Mutating an antibody Fv against a molybdopterin synthase sulfur carrier subunit

The target was the molybdopterin synthase sulfur carrier subunit from the Bacteroidota/Chlorobiota group.

Target sequence: MMVTVRLPGSLRSFAGNKSECSMDGATVDEVLQNLTKQYAGLRFQLYAESGELRRFVNIFVNKDDIRGLHAGHTNVRTGDVISIIPSIAGG

Starting Fv, with each chain numbered sequentially: VH: EVQLQQSGAELVKPGASVKLSCTASGFTDTDYVDHWVKQRPEQGLEWIGRINTLLGIIKYDPKFQGKATITADTSSNSAYLQLSSLTSEDTAVYYCSRKEFFSTDEYWGQGTLVTVSA VL: DIQMTQSPSSLSASLGGKVTITCKASQDIDKELAWYQHKPGKGPRLLIHYAKVLQPGIPSRFSGSGSGRDYSFSISNLEPEDIATYYCLQWYDLRTFGGGTKLEIK

The two are predicted to dock like this:
Amino acid sequence: MMVTVRLPGSLRSFAGNKSECSMDGATVDEVLQNLTKQYAGLRFQLYAESGELRRFVNIFVNKDDIRGLHAGHTNVRTGDVISIIPSIAGG
Amino acid sequence: EVQLQQSGAELVKPGASVKLSCTASGFTDTDYVDHWVKQRPEQGLEWIGRINTLLGIIKYDPKFQGKATITADTSSNSAYLQLSSLTSEDTAVYYCSRKEFFSTDEYWGQGTLVTVSA
Amino acid sequence: DIQMTQSPSSLSASLGGKVTITCKASQDIDKELAWYQHKPGKGPRLLIHYAKVLQPGIPSRFSGSGSGRDYSFSISNLEPEDIATYYCLQWYDLRTFGGGTKLEIK
Repeated sequence: MMVTVRLPGSLRSFAGNKSECSMDGATVDEVLQNLTKQYAGLRFQLYAESGELRRFVNIFVNKDDIRGLHAGHTNVRTGDVISIIPSIAGG
Repeated sequence: EVQLQQSGAELVKPGASVKLSCTASGFTDTDYVDHWVKQRPEQGLEWIGRINTLLGIIKYDPKFQGKATITADTSSNSAYLQLSSLTSEDTAVYYCSRKEFFSTDEYWGQGTLVTVSA
Repeated sequence: DIQMTQSPSSLSASLGGKVTITCKASQDIDKELAWYQHKPGKGPRLLIHYAKVLQPGIPSRFSGSGSGRDYSFSISNLEPEDIATYYCLQWYDLRTFGGGTKLEIK
């Protein structure tokens, strides 16, 4: 599945200054794995040392927060948009 | 396909040390976090600690600080738990588990029984 | 260190029935809680992640809910294969298991 990943301004310097990337994957987990394989600097921006997604990093598939769906197991389809949105409260 | 295989049962004397192993097969060559968990006879599960292989960071539950030493060998796809200064309180089944970075999936070994007996 | 208080310690229920297990954390853990099934001779099995998210292959008769400090886990339409001990686990700061709930089906 080919999806678009939208990056917030604060993360673009870790991804070649791109605001969007095309990534392959069948689930959110697979897309994020492929994204961070290509842009290793994003790894620490998205994940804590525990290996869990940082509390202040929100992942949306289209308009839906994945924590309200199936978290990393959330399926994606070609043409879906994954948005990475830092929480305002966390910074 | 994906499997965590733990080392065989151990019968050891008080005051000794033991080193348990957990070897993974069928995993992709990615970063992961390995966890160790203890279960005493007729008791619940207790988390011992974890090793993050990407960062080289090891964390322990304070209860196991000084008792347990967690290491890993990525070349053999193995994790290790060493228990020191064994007492009867260390008699338990010890489980390893692995969570790959960027995944909510977890895998568990079958458990290793350690019996500490004089 | 975060303590997890799990209730009850044991349950007995009929096939086809429903049971509910609770866990209370010593502090707000922001839904960073999982539920595990453990059967003798096997490693634990992750059922629910992030308080309510079912793992792939887990039947929908398992469910979880809660927020803050208070979390619940339910099994509906009980089947013989559900005989096990169930644990909550917080992963907000390090990890802590609840004391466990042994489920028997009469």

All structures and binding effects described here were predicted by computation, and none was measured in a laboratory.

Step 1. With the starting Fv as the template, heavy Phe102 to Leu, heavy Asp105 to Asn and light Tyr50 to Thr were combined, and the variant came out far behind in the prediction. In the template, Phe102 lay against target Gln33, Thr36, Arg43 and Tyr47, Asp105 hydrogen-bonded to target His73, and Tyr50 rested on target Arg67. The variant could not be placed reliably on the target, and no single mutation could be blamed. The template was kept.

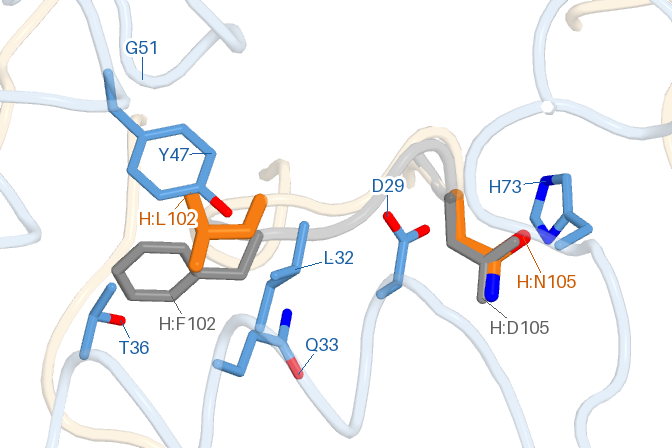
Heavy Phe102 to Leu and Asp105 to Asn near target Gln33, Tyr47 and His73, with old side chains in gray, new ones in orange and target residues in blue. Each close-up shows one of several predicted models, with close polar atoms joined by dashes; the description keeps to bonds found in a majority of the models.

Step 2. Light Tyr50 to Lys, made alone, was greatly inferior by the score and was discarded. The aromatic ring had rested on target Arg67, whereas the lysine variant had no dependable pose. Lysine probably removed a flat packing surface while setting two positive charges side by side.

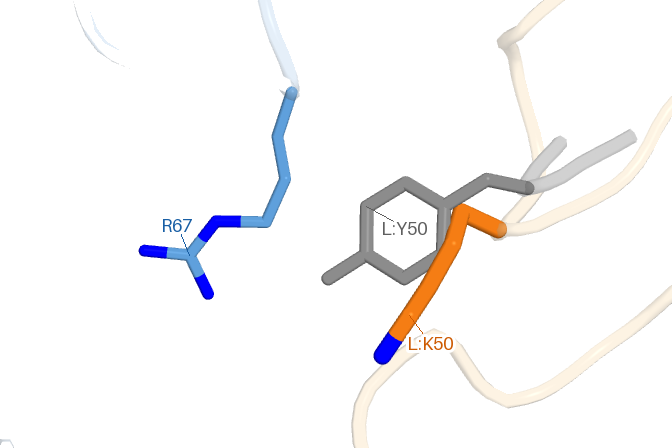
Light Tyr50 to Lys beside target Arg67.

Step 3. Heavy Phe101 to Asp, Phe102 to Ser and Asp105 to Ile together underperformed badly in silico and were dropped. Phe101 had covered target Tyr47 and Gly51, Phe102 the neighbouring patch, and Asp105 had bonded to target His73. The new contacts could not be established, but replacing two rings with small polar groups and removing a hydrogen-bond partner plausibly left too little to hold the loop on the target.

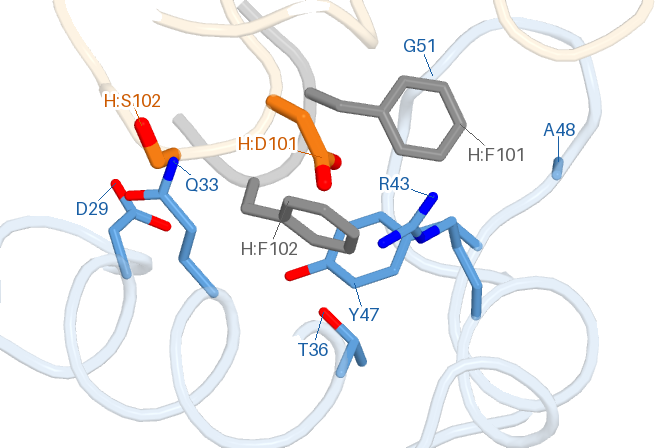
Heavy Phe101 to Asp and Phe102 to Ser, laid onto the template's pose near target Gln33, Arg43, Tyr47 and Gly51.

Step 4. With heavy Phe101 to Tyr and light Tyr92 to Gln, the modelled interface deteriorated, so the template stood. Tyr101 kept the old contacts, reached target Arg43 and Phe44, and hydrogen-bonded to the backbone of target Ala48. However, Gln92 only grazed target Arg55, which Tyr92 had held through packing and a backbone hydrogen bond. The salt bridge from light Glu32 to that arginine also disappeared, as did the contact of heavy Phe102 with target Thr36. These losses may have outweighed the gains.

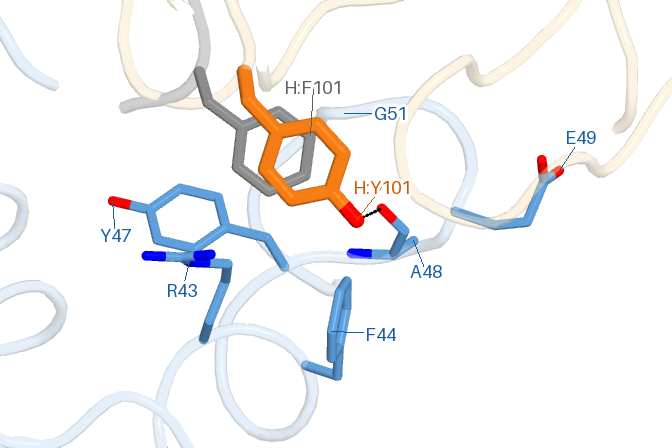
Heavy Phe101 to Tyr among target Arg43, Phe44, Tyr47, Ala48 and Gly51.

Step 5. Light Glu32 to Tyr and Val53 to Ile left the prediction about level, and the pair was not adopted. Tyr32 still lay against target Arg55 but could not form a salt bridge, while Ile53 touched target His70 and Ala71 as valine had. A new salt bridge between heavy Lys99 and target Glu52 may have offset the lost one.

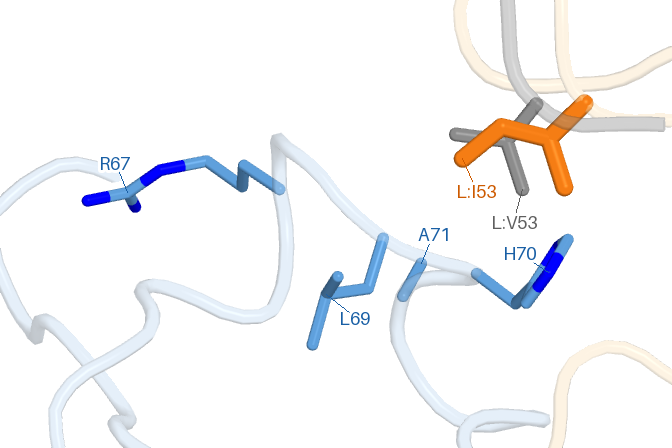
Light Val53 to Ile near target Arg67, His70 and Ala71.

Step 6. Heavy Phe102 to Tyr with light Asp30 to Gln performed much like the template in silico and did not replace it. Tyr102 stayed against target Gln33, Arg43 and Tyr47, giving up Thr36 but hydrogen-bonding to Arg43. Heavy Asp29 gained a hydrogen bond to target Gln33, and light position 30 remained at the fringe of target Arg55. Heavy position 102 appeared to accept either aromatic ring.

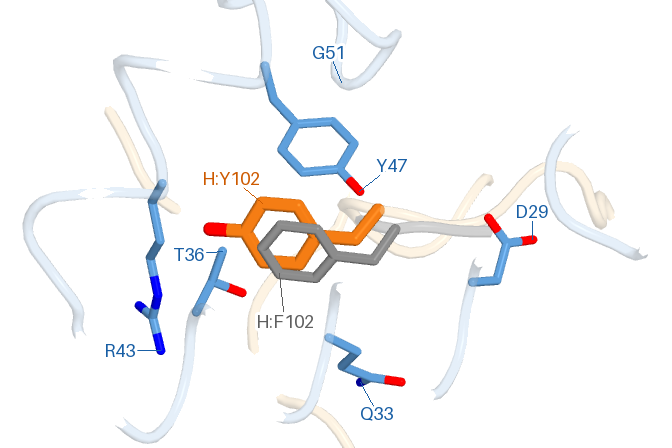
Heavy Phe102 to Tyr near target Gln33, Thr36, Arg43 and Tyr47.

Step 7. Heavy Leu55 to Tyr, heavy Ile58 to Val and light Glu32 to Tyr came out ahead in the prediction, and all three entered the template. Leu55 had only packed against target Phe44 and Glu49. Tyr55 also covered target Ala48 and hydrogen-bonded to target Arg54 and the backbone of Phe44 and Tyr47. A ring tipped with a hydroxyl can both pack and satisfy polar groups, making this the likeliest source of the gain, although it was not tested alone. Heavy position 58 had no lasting target contact, and light Tyr32 again lay on target Arg55. Elsewhere, heavy Asp29 and Lys99 gained salt bridges to target Arg43 and Glu52 respectively, while Lys99 lost its bond to the backbone of target Gly51.

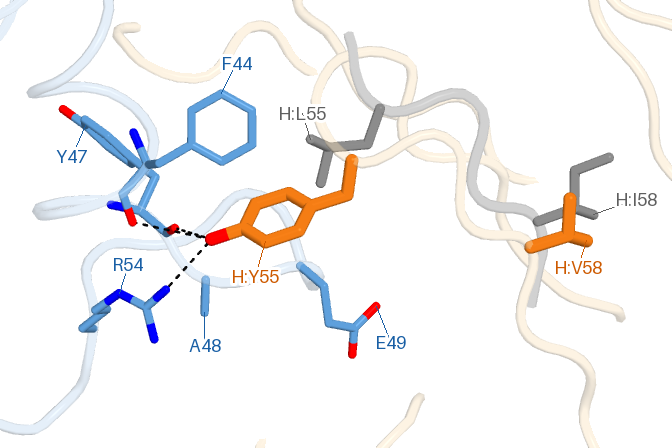
Heavy Leu55 to Tyr and Ile58 to Val, with target Phe44, Tyr47, Ala48, Glu49 and Arg54.

Step 8. Heavy Asp29 to Thr, heavy Phe102 to Glu and light Val53 to Ser were expected to reduce affinity sharply and were rejected. In the template, heavy Asp29 paired with target Arg43, Phe102 covered a broad patch including target Asp29, Leu32 and Tyr47, and Val53 touched target His70. No trustworthy pose emerged for the variant. A glutamate near target Asp29 may have been repelled, but the other mutations could also have contributed.

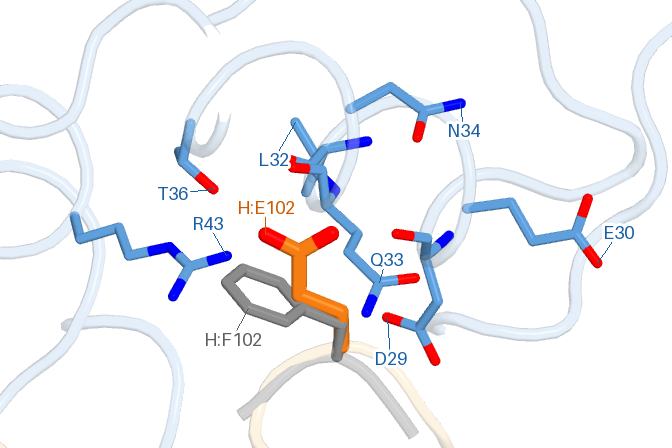
Heavy Phe102 to Glu, laid onto the template's pose near target Asp29, Glu30, Gln33 and Arg43.

Step 9. Light Lys31 to Asn made no appreciable difference by the score and was left out. Neither side chain engaged the target consistently, which probably explained the indifference.

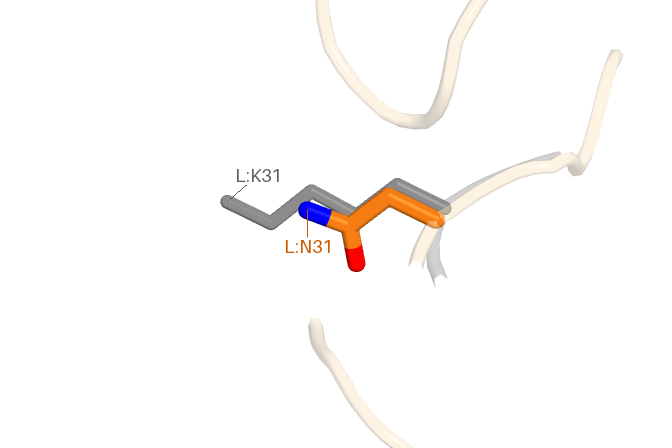
Light Lys31 to Asn, with no target residue close enough to be drawn.

Step 10. After heavy Ser103 to Gln, predicted affinity was essentially unchanged, as was the template. Serine had merely brushed target Asp29, and the longer glutamine brushed target Gln33 as well without engaging either firmly.

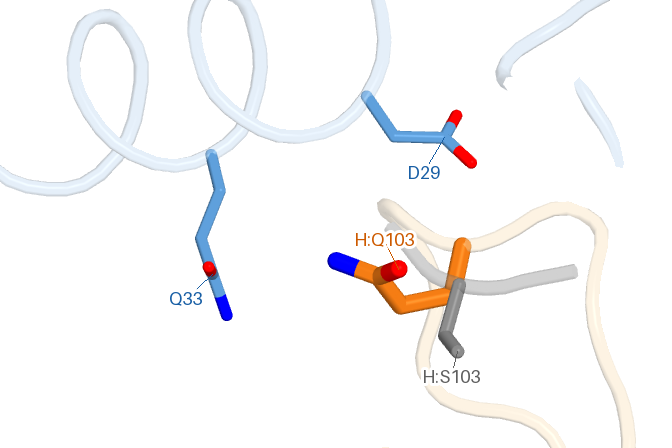
Heavy Ser103 to Gln near target Asp29 and Gln33.

Step 11. Heavy Tyr55 to Leu, Val58 to Ile and Thr104 to Ser underperformed the template in silico and were not kept. Leu55 retained packing against target Phe44 and Glu49 but none of the tyrosine's hydrogen bonds, and target Arg43 lost its contacts with heavy Asp29 and Leu54. Ser104 touched target His73 as threonine had and added hydrogen bonds to target Asp29. The decline despite those additions supported the inference that Tyr55 mattered.

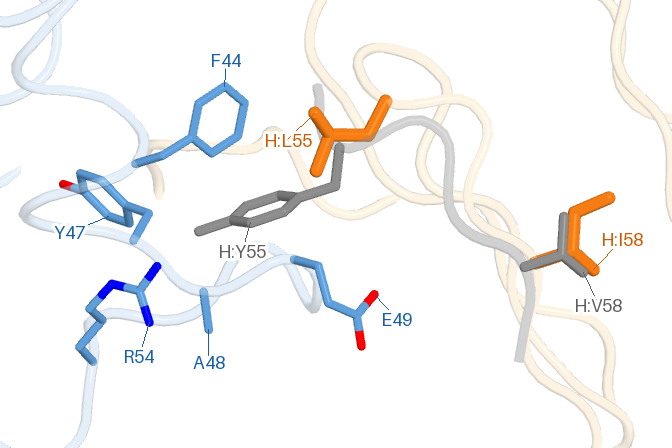
Heavy Tyr55 to Leu and Val58 to Ile, with target Phe44, Tyr47, Glu49 and Arg54.

Step 12. Light Val53 to Ile with light Trp91 to His was superior by the score and became the template. The larger Ile53 reached target Arg67 as well as His70. His91 kept the tryptophan's packing against target Glu52 and added a hydrogen bond, although that glutamate lost its salt bridges to heavy Lys99 and light Arg95. Since Ile53 had been part of a neutral pair in step 5, histidine may have contributed more, but neither mutation was isolated.

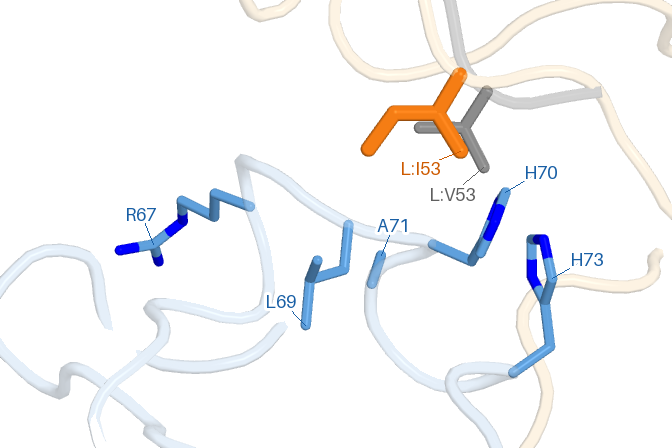
Light Val53 to Ile near target Arg67, His70, Ala71 and His73.

Step 13. With heavy Phe101 to Ile alone, the modelled interface improved, and the mutation was carried forward. Isoleucine met target Tyr47 and Gly51 just as phenylalanine had, so the gains lay with its neighbours. Heavy Phe102 now packed against target Asp29, and heavy Thr104 hydrogen-bonded to that aspartate and to the backbone of target Gly72. The smaller, branched side chain perhaps let the CDR-H3 loop settle more closely.

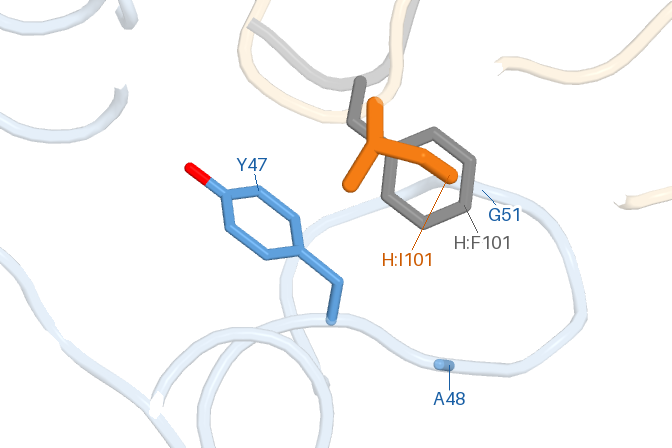
Heavy Phe101 to Ile beside target Tyr47, Ala48 and Gly51.

Step 14. Heavy Tyr55 to Asn, heavy Ile101 to Val and light Lys52 to His fell far behind in the prediction and were discarded. Asn55 kept none of the tyrosine's packing or hydrogen bonds. Val101 still met target Tyr47 and Gly51, and His52 bonded to the backbone of target Arg67, which lysine had hardly reached. Heavy Asp29 also lost its salt bridge to target Arg43, and heavy Thr104 a hydrogen bond to target Asp29. The likeliest cause was that asparagine, though polar, was too short to stand in for tyrosine.

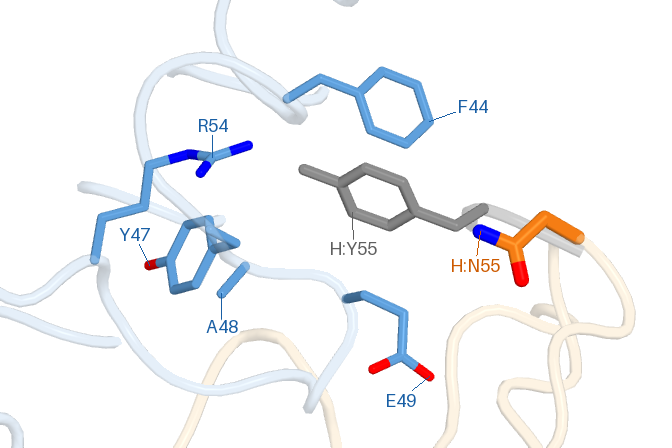
Heavy Tyr55 to Asn near target Phe44, Tyr47, Ala48, Glu49 and Arg54.

Step 15. Light Tyr32 to Phe was expected to leave affinity about the same, and tyrosine was retained. Both rings lay against target Arg55, suggesting that this hydroxyl contributed little.

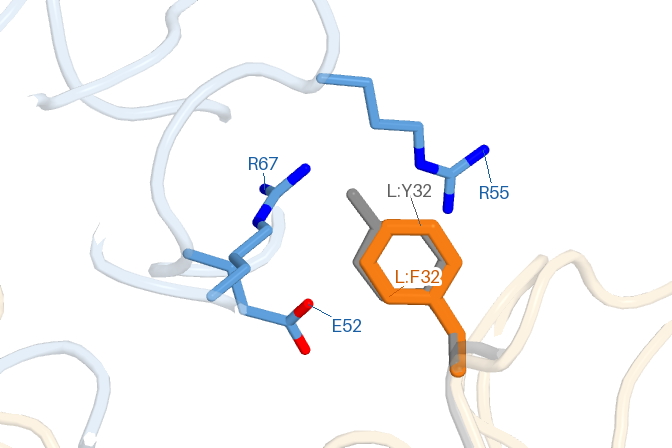
Light Tyr32 to Phe, with target Glu52, Arg55 and Arg67.

The best design was the template from step 13, which carried heavy Leu55 to Tyr, Ile58 to Val and Phe101 to Ile, together with light Glu32 to Tyr, Val53 to Ile and Trp91 to His. It far outperformed the starting Fv in silico, and its interface was predicted with confidence.

Final Fv: VH: EVQLQQSGAELVKPGASVKLSCTASGFTDTDYVDHWVKQRPEQGLEWIGRINTLYGIVKYDPKFQGKATITADTSSNSAYLQLSSLTSEDTAVYYCSRKEIFSTDEYWGQGTLVTVSA VL: DIQMTQSPSSLSASLGGKVTITCKASQDIDKYLAWYQHKPGKGPRLLIHYAKILQPGIPSRFSGSGSGRDYSFSISNLEPEDIATYYCLQHYDLRTFGGGTKLEIK

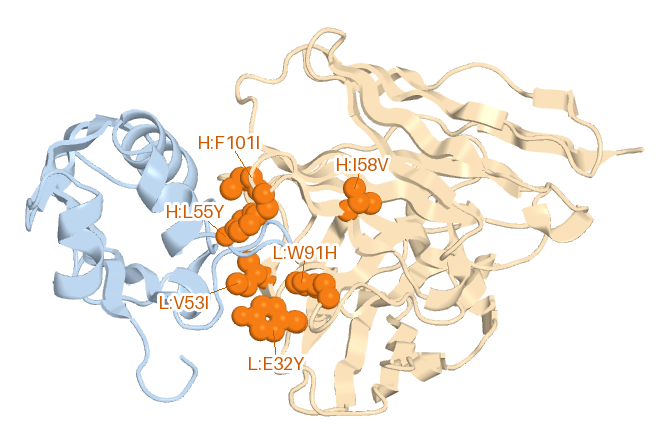
The final complex, with the target in pale blue, the Fv in pale orange and the side chains that differ from the start as orange spheres.

For this target, the predictions favored tyrosine at heavy 55, packing along the stretch from target Phe44 to Glu49 and hydrogen-bonding to its backbone and to Arg54. In CDR-H3 they favored isoleucine at 101 over target Tyr47 and Gly51, an aromatic ring at 102, and polar Thr104 and Asp105 toward target Asp29 and His73. Complementary charges surrounded these contacts, with heavy Asp29 and Asp31 facing target Arg43, heavy Arg50 facing target Glu49, and light Arg95 facing target Glu52. On the light chain, the favored arrangement placed Tyr50 and Ile53 against target Arg67, aromatic residues at 32 and 92 against target Arg55, and His91 as a hydrogen-bond partner for target Glu52.

The clearest thing to avoid was lysine at light 50, beside target Arg67. The predictions also disfavored variants with leucine or asparagine at heavy 55, a non-aromatic residue at heavy 102, or glutamine at light 92, although each of these was tested only alongside other mutations.